Client: The target is the transcription regulator PadR N-terminal domain-containing protein: MSIRHGLLALLERGQMYGYQLRSAFEESTGSTWPLNIGQVYTTLARLERDGLVRSLPESEAGQRPYEITDAGRADLALWFATPISRADRPRDELSIKLALALTTPGVDVRAVVQTQRSATMRALQEFTRLKYASDKPEDLPWRLVLDAMIFQAEAEVRWLDHCETSLVRHRPAPSRPATRPEAVDRADEEARR

The starting minibinder is: SSSERRRRAIRALLRQFRRDSREMAEDIREAGAESPEERADIRKAVRFFLRDFAGRLLKILRQ

A model of the two together, with the target as the first chain:
């Protein structure tokens, strides 16, 4: 997630100091993406170094607000107009973990798959609960983001189930008459696609 | 009373500050600031975080 562009978008609404930005960000995302206060202040420092925001004099209360610059507005507008490149996506840590588990001696790959699947199912249950708790018209942006999280969790469970099936299929020395009906193997592959 | 509301607000702010300080220290540790520019960014972030906290506390004390 792009914390820098989130902060720029919020500052487009008006000047804010760090704790205000954290509160506004969490409100805008329905608290589904908690934002570390350190990330807010370190990101603001980087944005100011890059000329995208500018700090203002301390208020009478001693708080230091920021405002977006013209360069910051241009950067934000470009970001909204530019699709996210699939080539620039961060590495998927789960895919790397599973690849390494398959090639590292002594790793119980089925346990790795099941541990992850259980965690993903718990996240899916929590996202679903949050969705049922939110039905106001003004919640639409948050509901669309929450739906994306639900679809992603569902796809991950489906992928992990495919991994499990593939690992069972590659077990050493299976009993032929008891373990491999041909129709079941083809049906399982089609269903997982 | 206003005095009791002030005391509750101060306690809540201090609990939040303790959590936020712990999270900030963890985030700084994970970031692994290797360049002088990154270290300067972190120093500025810490300074502004502390000043903003002090300002929030002073606002409660002036009520």
């Amino acid at each position: 997630m792009s914390i820098r562009h989130g902060l720029l978008a919020l500052l487009e609404r008006g000047q804010m100091y760090g704790y205000q930005l954290r509160s506004a960000f969490e409100e805008s995302t329905g608290s589904t993406w908690p934002l570390n206060i350190g990330q807010v202040y370190t990101t603001l420092a980087r944005l100011e170094r890059d000329g995208l925001v500018r700090s203002l004099p301390e208020s009478e209360a001693g708080q230091r607000p920021y405002e977006i610059t013209d360069a910051g507005r241009a950067d934000l507008a470009l970001w909204f107009a530019t699709p996210i490149s699939r080539a620039d996506r961060p590495r998927d840590e789960l895919s790397i973990k599973l690849a390494l588990a398959l090639t590292t001696p002594g790793v119980d790959v089925r346990a790795v798959v099941q541990t992850q699947r259980s965690a993903t199912m718990r996240a899916l249950q929590e996202f679903t609960r949050l969705k049922y708790a939110s039905d106001k018209p003004e919640d639409l942006p948050w509901r669309l983001v929450l739906d994306a999280m639900i679809f992603q969790a569902e796809a991950e469970v489906r992928w992990l189930d495919h991994c499990e099936t593939s690992l069972v299929r590659h077990r050493p020395a299976p009993s032929r008459p008891a373990t491999r009906p041909e129709a079941v193997d083809r049906a399982d592959e089609e269903a997982r696609r | 009373s206003s005095s009791e509301r002030r005391r509750r607000a101060i306690r809540a702010l201090l609990r939040q500050f303790r959590r936020d300080s712990r999270e900030m220290a963890e985030d700084i540790r994970e970031a692994g600031a290797e360049s002088p520019e990154e270290r300067a960014d972190i120093r500025k972030a810490v300074r502004f975080f502390l000043r903003d906290f002090a300002g929030r506390l002073l606002k409660i004390l002036r009520q």

Consultant: All structures and binding outcomes here are computed predictions, not measurements.

Client: Binder L58, in helix 2, has no steady contact with the target. Is L58→I an upgrade?

Consultant: No, more of a predicted sidegrade. I58 makes no lasting contact either, which probably explains the tie. The starting design remains the template, the best design so far.

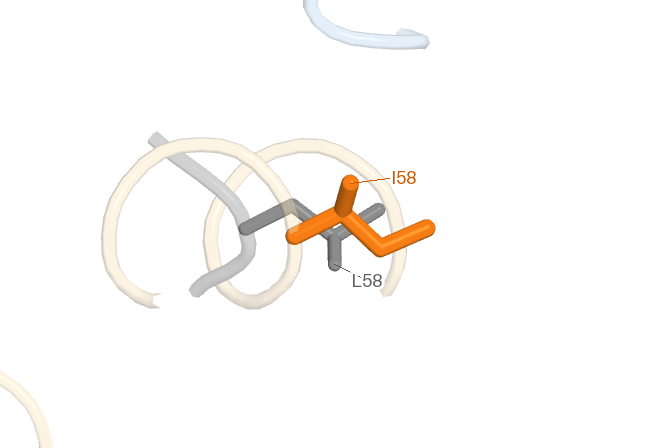
L58→I, with the old side chain gray and the new one orange; target residues, otherwise blue, are too distant to appear. Only one of the repeated predictions is pictured each time, with dashes for its possible hydrogen bonds; the text counts only contacts that most of the models share.

Client: In helix 2, E37 rests against target R49, and I42 grazes target T42. Would you keep or drop a variant with E37→L and I42→W?

Consultant: Drop it; predicted binding suffers, and the binder has no reliable placement. Losing an acid near an arginine could hurt, as could wedging in a tryptophan, but neither change is isolated.

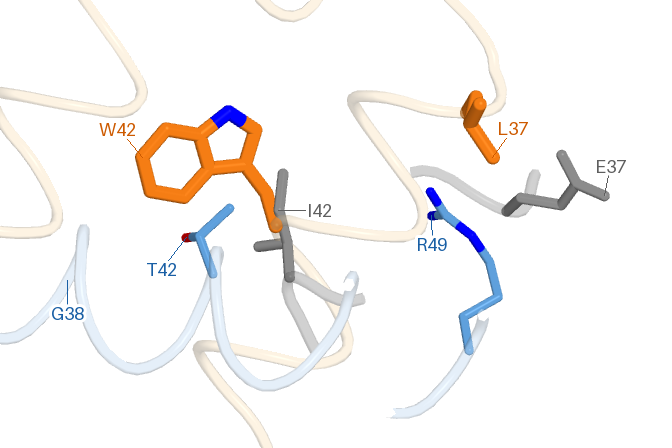
E37→L and I42→W, with target G38, T42 and R49.

Client: Binder A45, in helix 2, nestles against target Y41 and T42. Does A45→G raise, lower or preserve binding?

Consultant: It lowers predicted binding and leaves the docking uncertain. Glycine removes a methyl group that probably fills a small space there, and it may also loosen the helix.

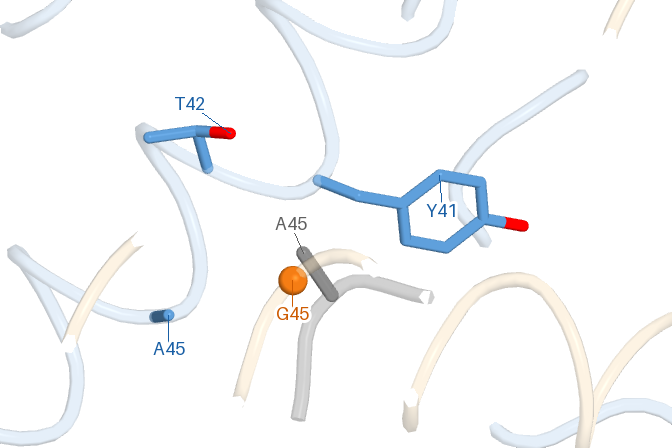
Binder A45→G, with target Y41, T42 and A45.

Client: One turn along, F49 lies against target Y19, I37 and Y41. Is F49→K an upgrade?

Consultant: No, a large predicted downgrade, with no dependable bound arrangement. Those target residues form a hydrophobic patch that likely suits an aromatic ring far better than a charged lysine.

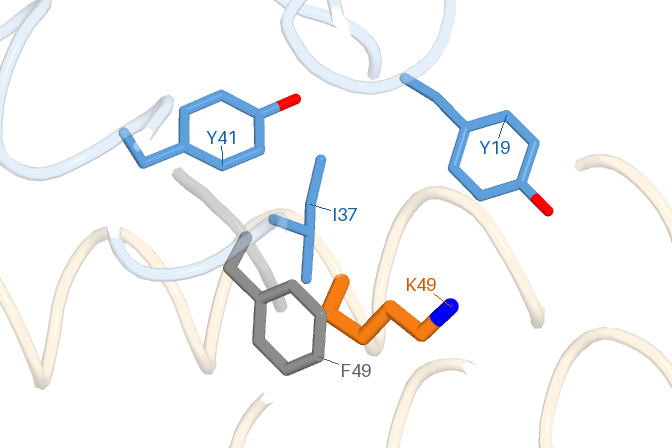
F49→K, with target Y19, I37 and Y41.

Client: D27 in helix 1 skims target N36, G38, Q39 and T42, while F48 in helix 2 meets target Y41, R64 and Y66. Would you keep D27→F with F48→I?

Consultant: Keep it; predicted binding improves greatly, and this variant becomes the template. F27 settles onto the residues the aspartate only skimmed, while I48 retains target Y41 and R64 but loses Y66. Elsewhere, binder D41 trades contact with target A45 for a salt bridge to R46, and binder E23 gains a hydrogen bond to the target's I37 backbone. The new ring plausibly covers underused surface, though neither change can take sole credit.

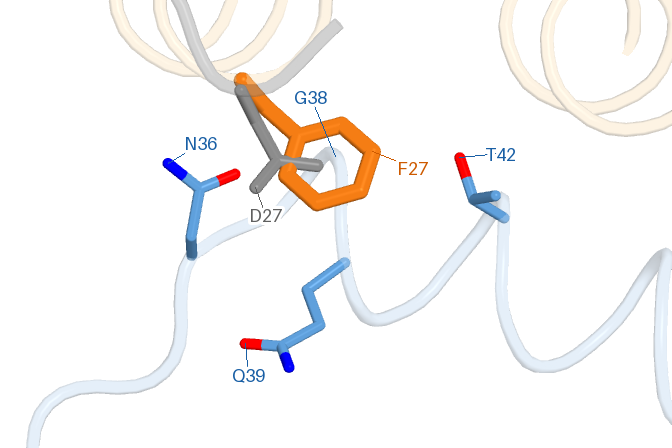
D27→F, with target N36, G38, Q39 and T42.

Client: F17 in helix 1 brushes target Y19. K44 in helix 2 leans on target A45 and forms a salt bridge with E48. What do F17→L and K44→S together do to binding?

Consultant: They are predicted to lower it. L17 has no stable contact, and S44 hardly reaches target A45. Binder D52 also loses its hydrogen bond to the target's R64 backbone. The missing salt bridge is a plausible cause, but either change could contribute.

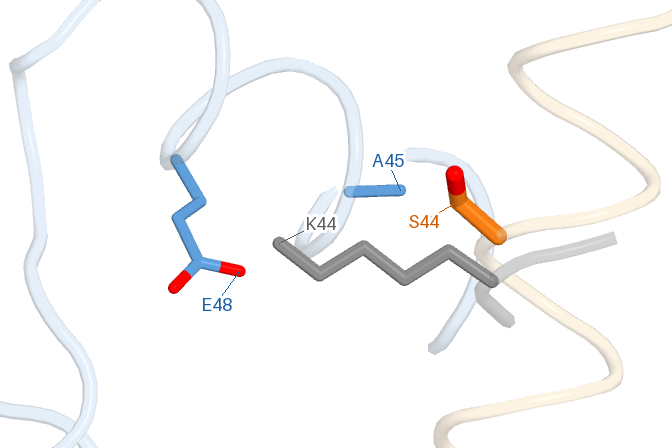
K44→S, with target A45 and E48.

Client: G55, in helix 2, lightly touches the target loop at A61, G62 and Q63. Is G55→M an upgrade?

Consultant: No, a predicted downgrade. M55 reaches target E58 and G62, but binder D52 loses its hold on target Q63 and the R64 backbone. The added bulk may push that loop away.

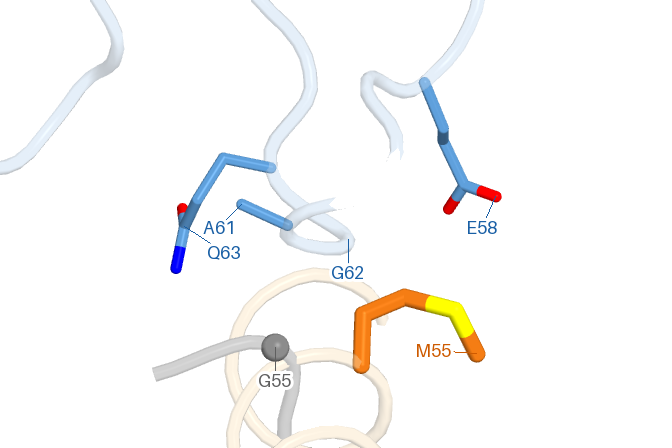
G55→M, with target E58, A61, G62 and Q63.

Client: D20, in helix 1, has a hydrogen bond to target Y19, a salt bridge to R22 and contact with I37. Would you keep or drop D20→I?

Consultant: Drop it; predicted binding suffers badly. I20 sits against target Y19 and I37 but can form neither polar interaction, and hydrophobic contact apparently cannot compensate.

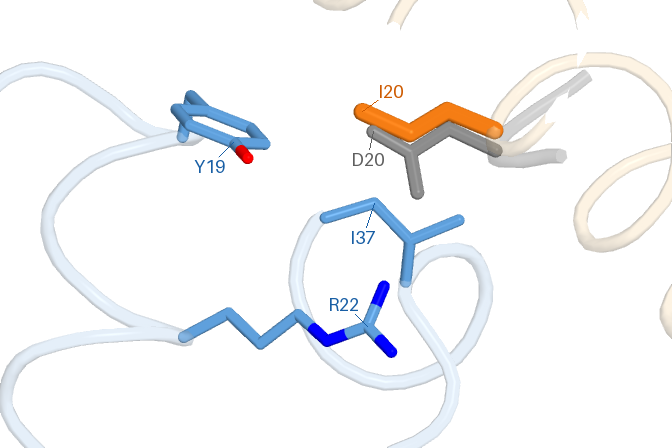
D20→I, with target Y19, R22 and I37.

Client: The template's F27 covers target N36, G38, Q39 and T42. Does F27→L raise, lower or preserve binding?

Consultant: It lowers modelled binding. L27 keeps all but N36, and binder D41 loses its salt bridge to target R46. With this position isolated, the broad ring seems to fit the start of that target helix better than a smaller, branched side chain.

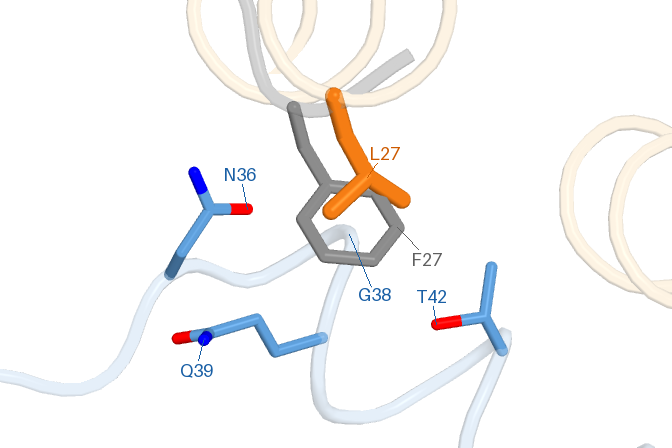
F27→L, with target N36, G38, Q39 and T42.

Client: Binder D20 engages target Y19, R22 and I37, while R56 in helix 2 lies against target Y19 and Q63. Is D20→V with R56→H an upgrade?

Consultant: No, a computed downgrade. V20 only brushes the aspartate's partners, and H56 only just reaches Q63. Losing the acid is a likely cause, given D20→I, although the histidine's share is unknown.

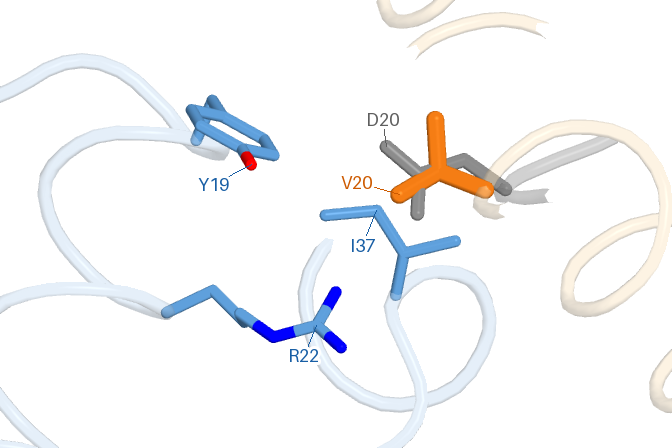
D20→V, with target Y19, R22 and I37.

Client: D52, in helix 2, sits among target Y17, Y19, Y41 and Q63, with hydrogen bonds to Y41 and the R64 backbone. Would you keep D52→K?

Consultant: Drop it; predicted binding falls sharply, and no trustworthy placement emerges. Lysine is longer, oppositely charged and unable to accept hydrogen bonds as aspartate does, so it probably disrupts this snug site.

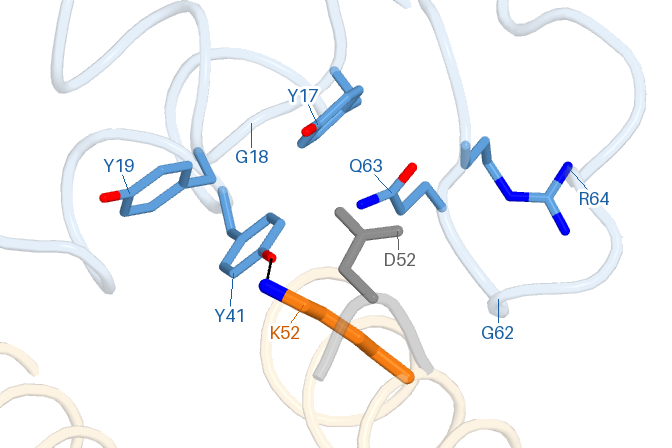
D52→K, with target residues including Y17, Y19, Y41, Q63 and R64.

Client: Binder G55 skirts the target's A61, G62 and Q63. How does G55→F affect binding?

Consultant: It is expected to lower it. F55 rests on target G62, while binder D52 loses the same loop contacts as with methionine. Both variants suggest that bulk here costs more than it gains.

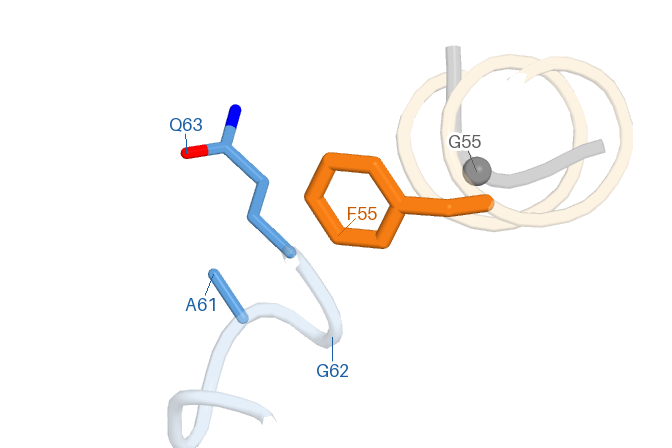
G55→F, with target A61, G62 and Q63.

Client: Is D20→L an upgrade on the aspartate that bonds with target Y19 and R22 beside I37?

Consultant: No, a predicted downgrade, though milder than with isoleucine. L20 contacts target Y19 and I37 without the hydrogen bond or salt bridge. All three nonpolar replacements point to a preference for the acid.

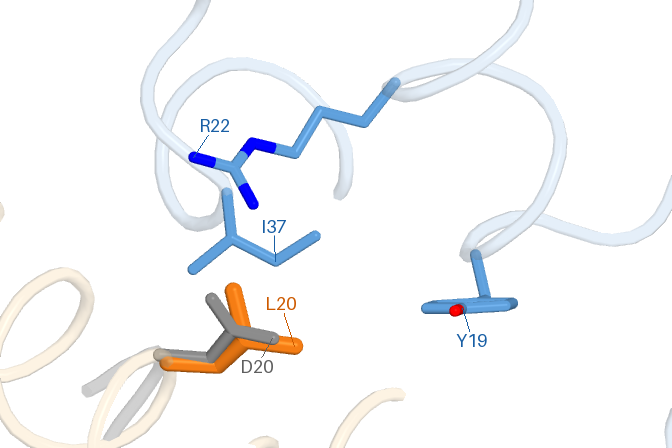
D20→L, with target Y19, R22 and I37.

Client: Binder R56 contacts target Y19 and Q63. Would you keep or drop R56→Q?

Consultant: Either way; predicted binding hardly shifts, so the template stays. Q56 still meets target Y19, suggesting that the positive charge is dispensable. Binder F27 also loses target N36 at no evident cost, so that contact alone may not explain its advantage over leucine.

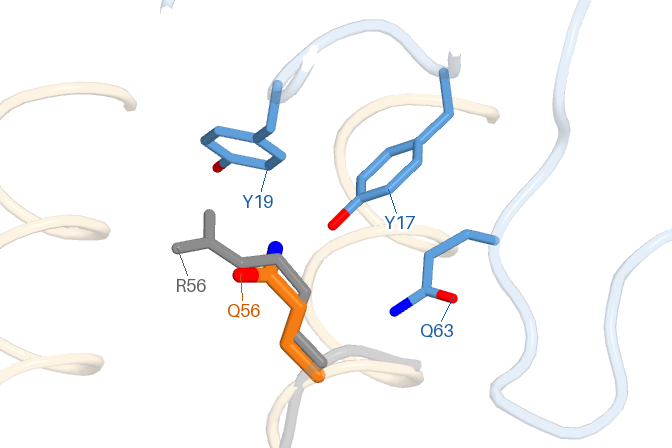
R56→Q, with target Y17, Y19 and Q63.

Client: E23, in helix 1, has a salt bridge to target R22 and a hydrogen bond to the I37 backbone, while its own backbone bonds to target N36. Does E23→M raise, lower or preserve binding?

Consultant: It preserves predicted binding, and the template keeps E23. M23 retains the backbone bond and lies against target N36, which may offset the lost polar interactions.

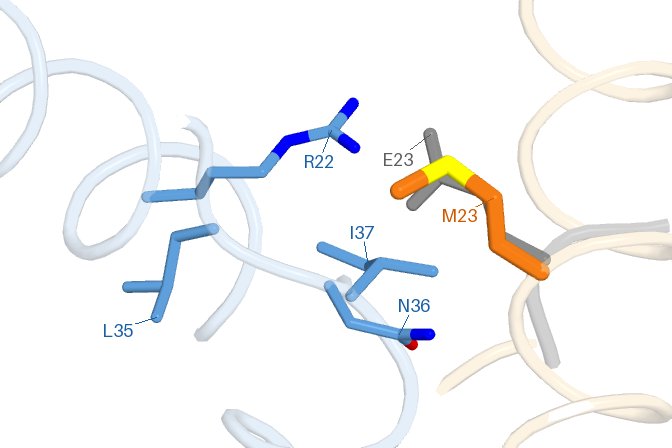
E23→M, with target R22, L35, N36 and I37.

Client: K59, late in helix 2, grazes target A61. Is K59→E an upgrade?

Consultant: Yes, a predicted upgrade, and this variant becomes the template. E59 sits more firmly against target A61, and binder D41 regains target A45. Reversing a charge may suit this arginine-rich target surface, but E59 forms no salt bridge with it, so the contacts explain the gain only partly.

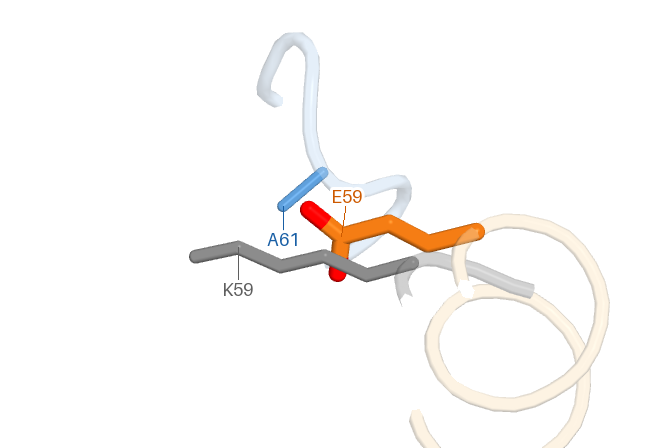
K59→E, with target A61.

Client: Binder E23 still engages target R22, N36 and I37, and binder I42 brushes target T42. Would you keep E23→P with I42→R?

Consultant: Drop it; predicted binding suffers greatly. P23 makes only glancing contact with target I37, and R42 finds no steady partner. Proline may distort helix 1, and arginine may disturb the binder's own packing, but their effects cannot be separated.

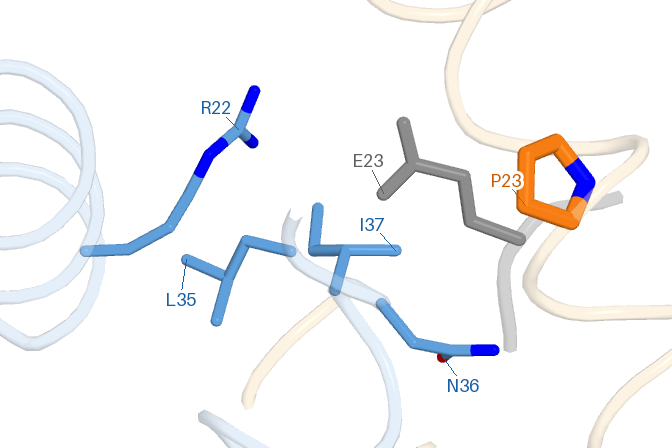
E23→P, with target R22, L35, N36 and I37.

Client: Which design is best overall?

Consultant: The one carrying D27→F, F48→I and K59→E. It is predicted to bind far better than the starting design, with a confidently modelled interface: SSSERRRRAIRALLRQFRRDSREMAEFIREAGAESPEERADIRKAVRIFLRDFAGRLLEILRQ

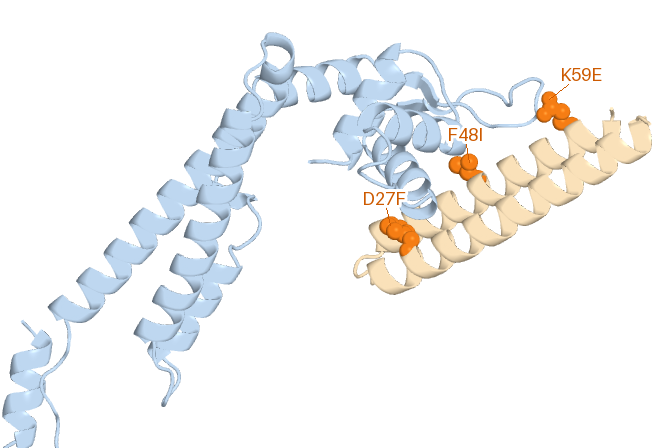
The final complex, with the target pale blue, the binder pale orange and the side chains changed from the start as orange spheres.

Client: What does this target want from a binder?

Consultant: The predictions favor a hydrophobic center flanked by well-placed acids. In the center, binder F49 covers target I37 and Y41, F27 spreads over target G38, Q39 and T42, and the small A45 fits against target Y41 and T42. Binder I48 adjoins them, though its separate value is unknown.

Around that center, they favor aspartate at binder position 20, facing target R22, and at 52, bonding to target Y41 and the R64 backbone. Glutamate is preferred to lysine at 59, and K44 is probably worth keeping opposite target E48. There is some freedom elsewhere in the binder, which tolerates methionine at 23, glutamine at 56 and isoleucine at 58.

They disfavor nonpolar residues at binder position 20, lysine at 49 or 52, leucine at 27, glycine at 45 and bulk at 55. Proline at 23 and tryptophan or arginine at 42 also look risky, though that evidence comes only from paired changes.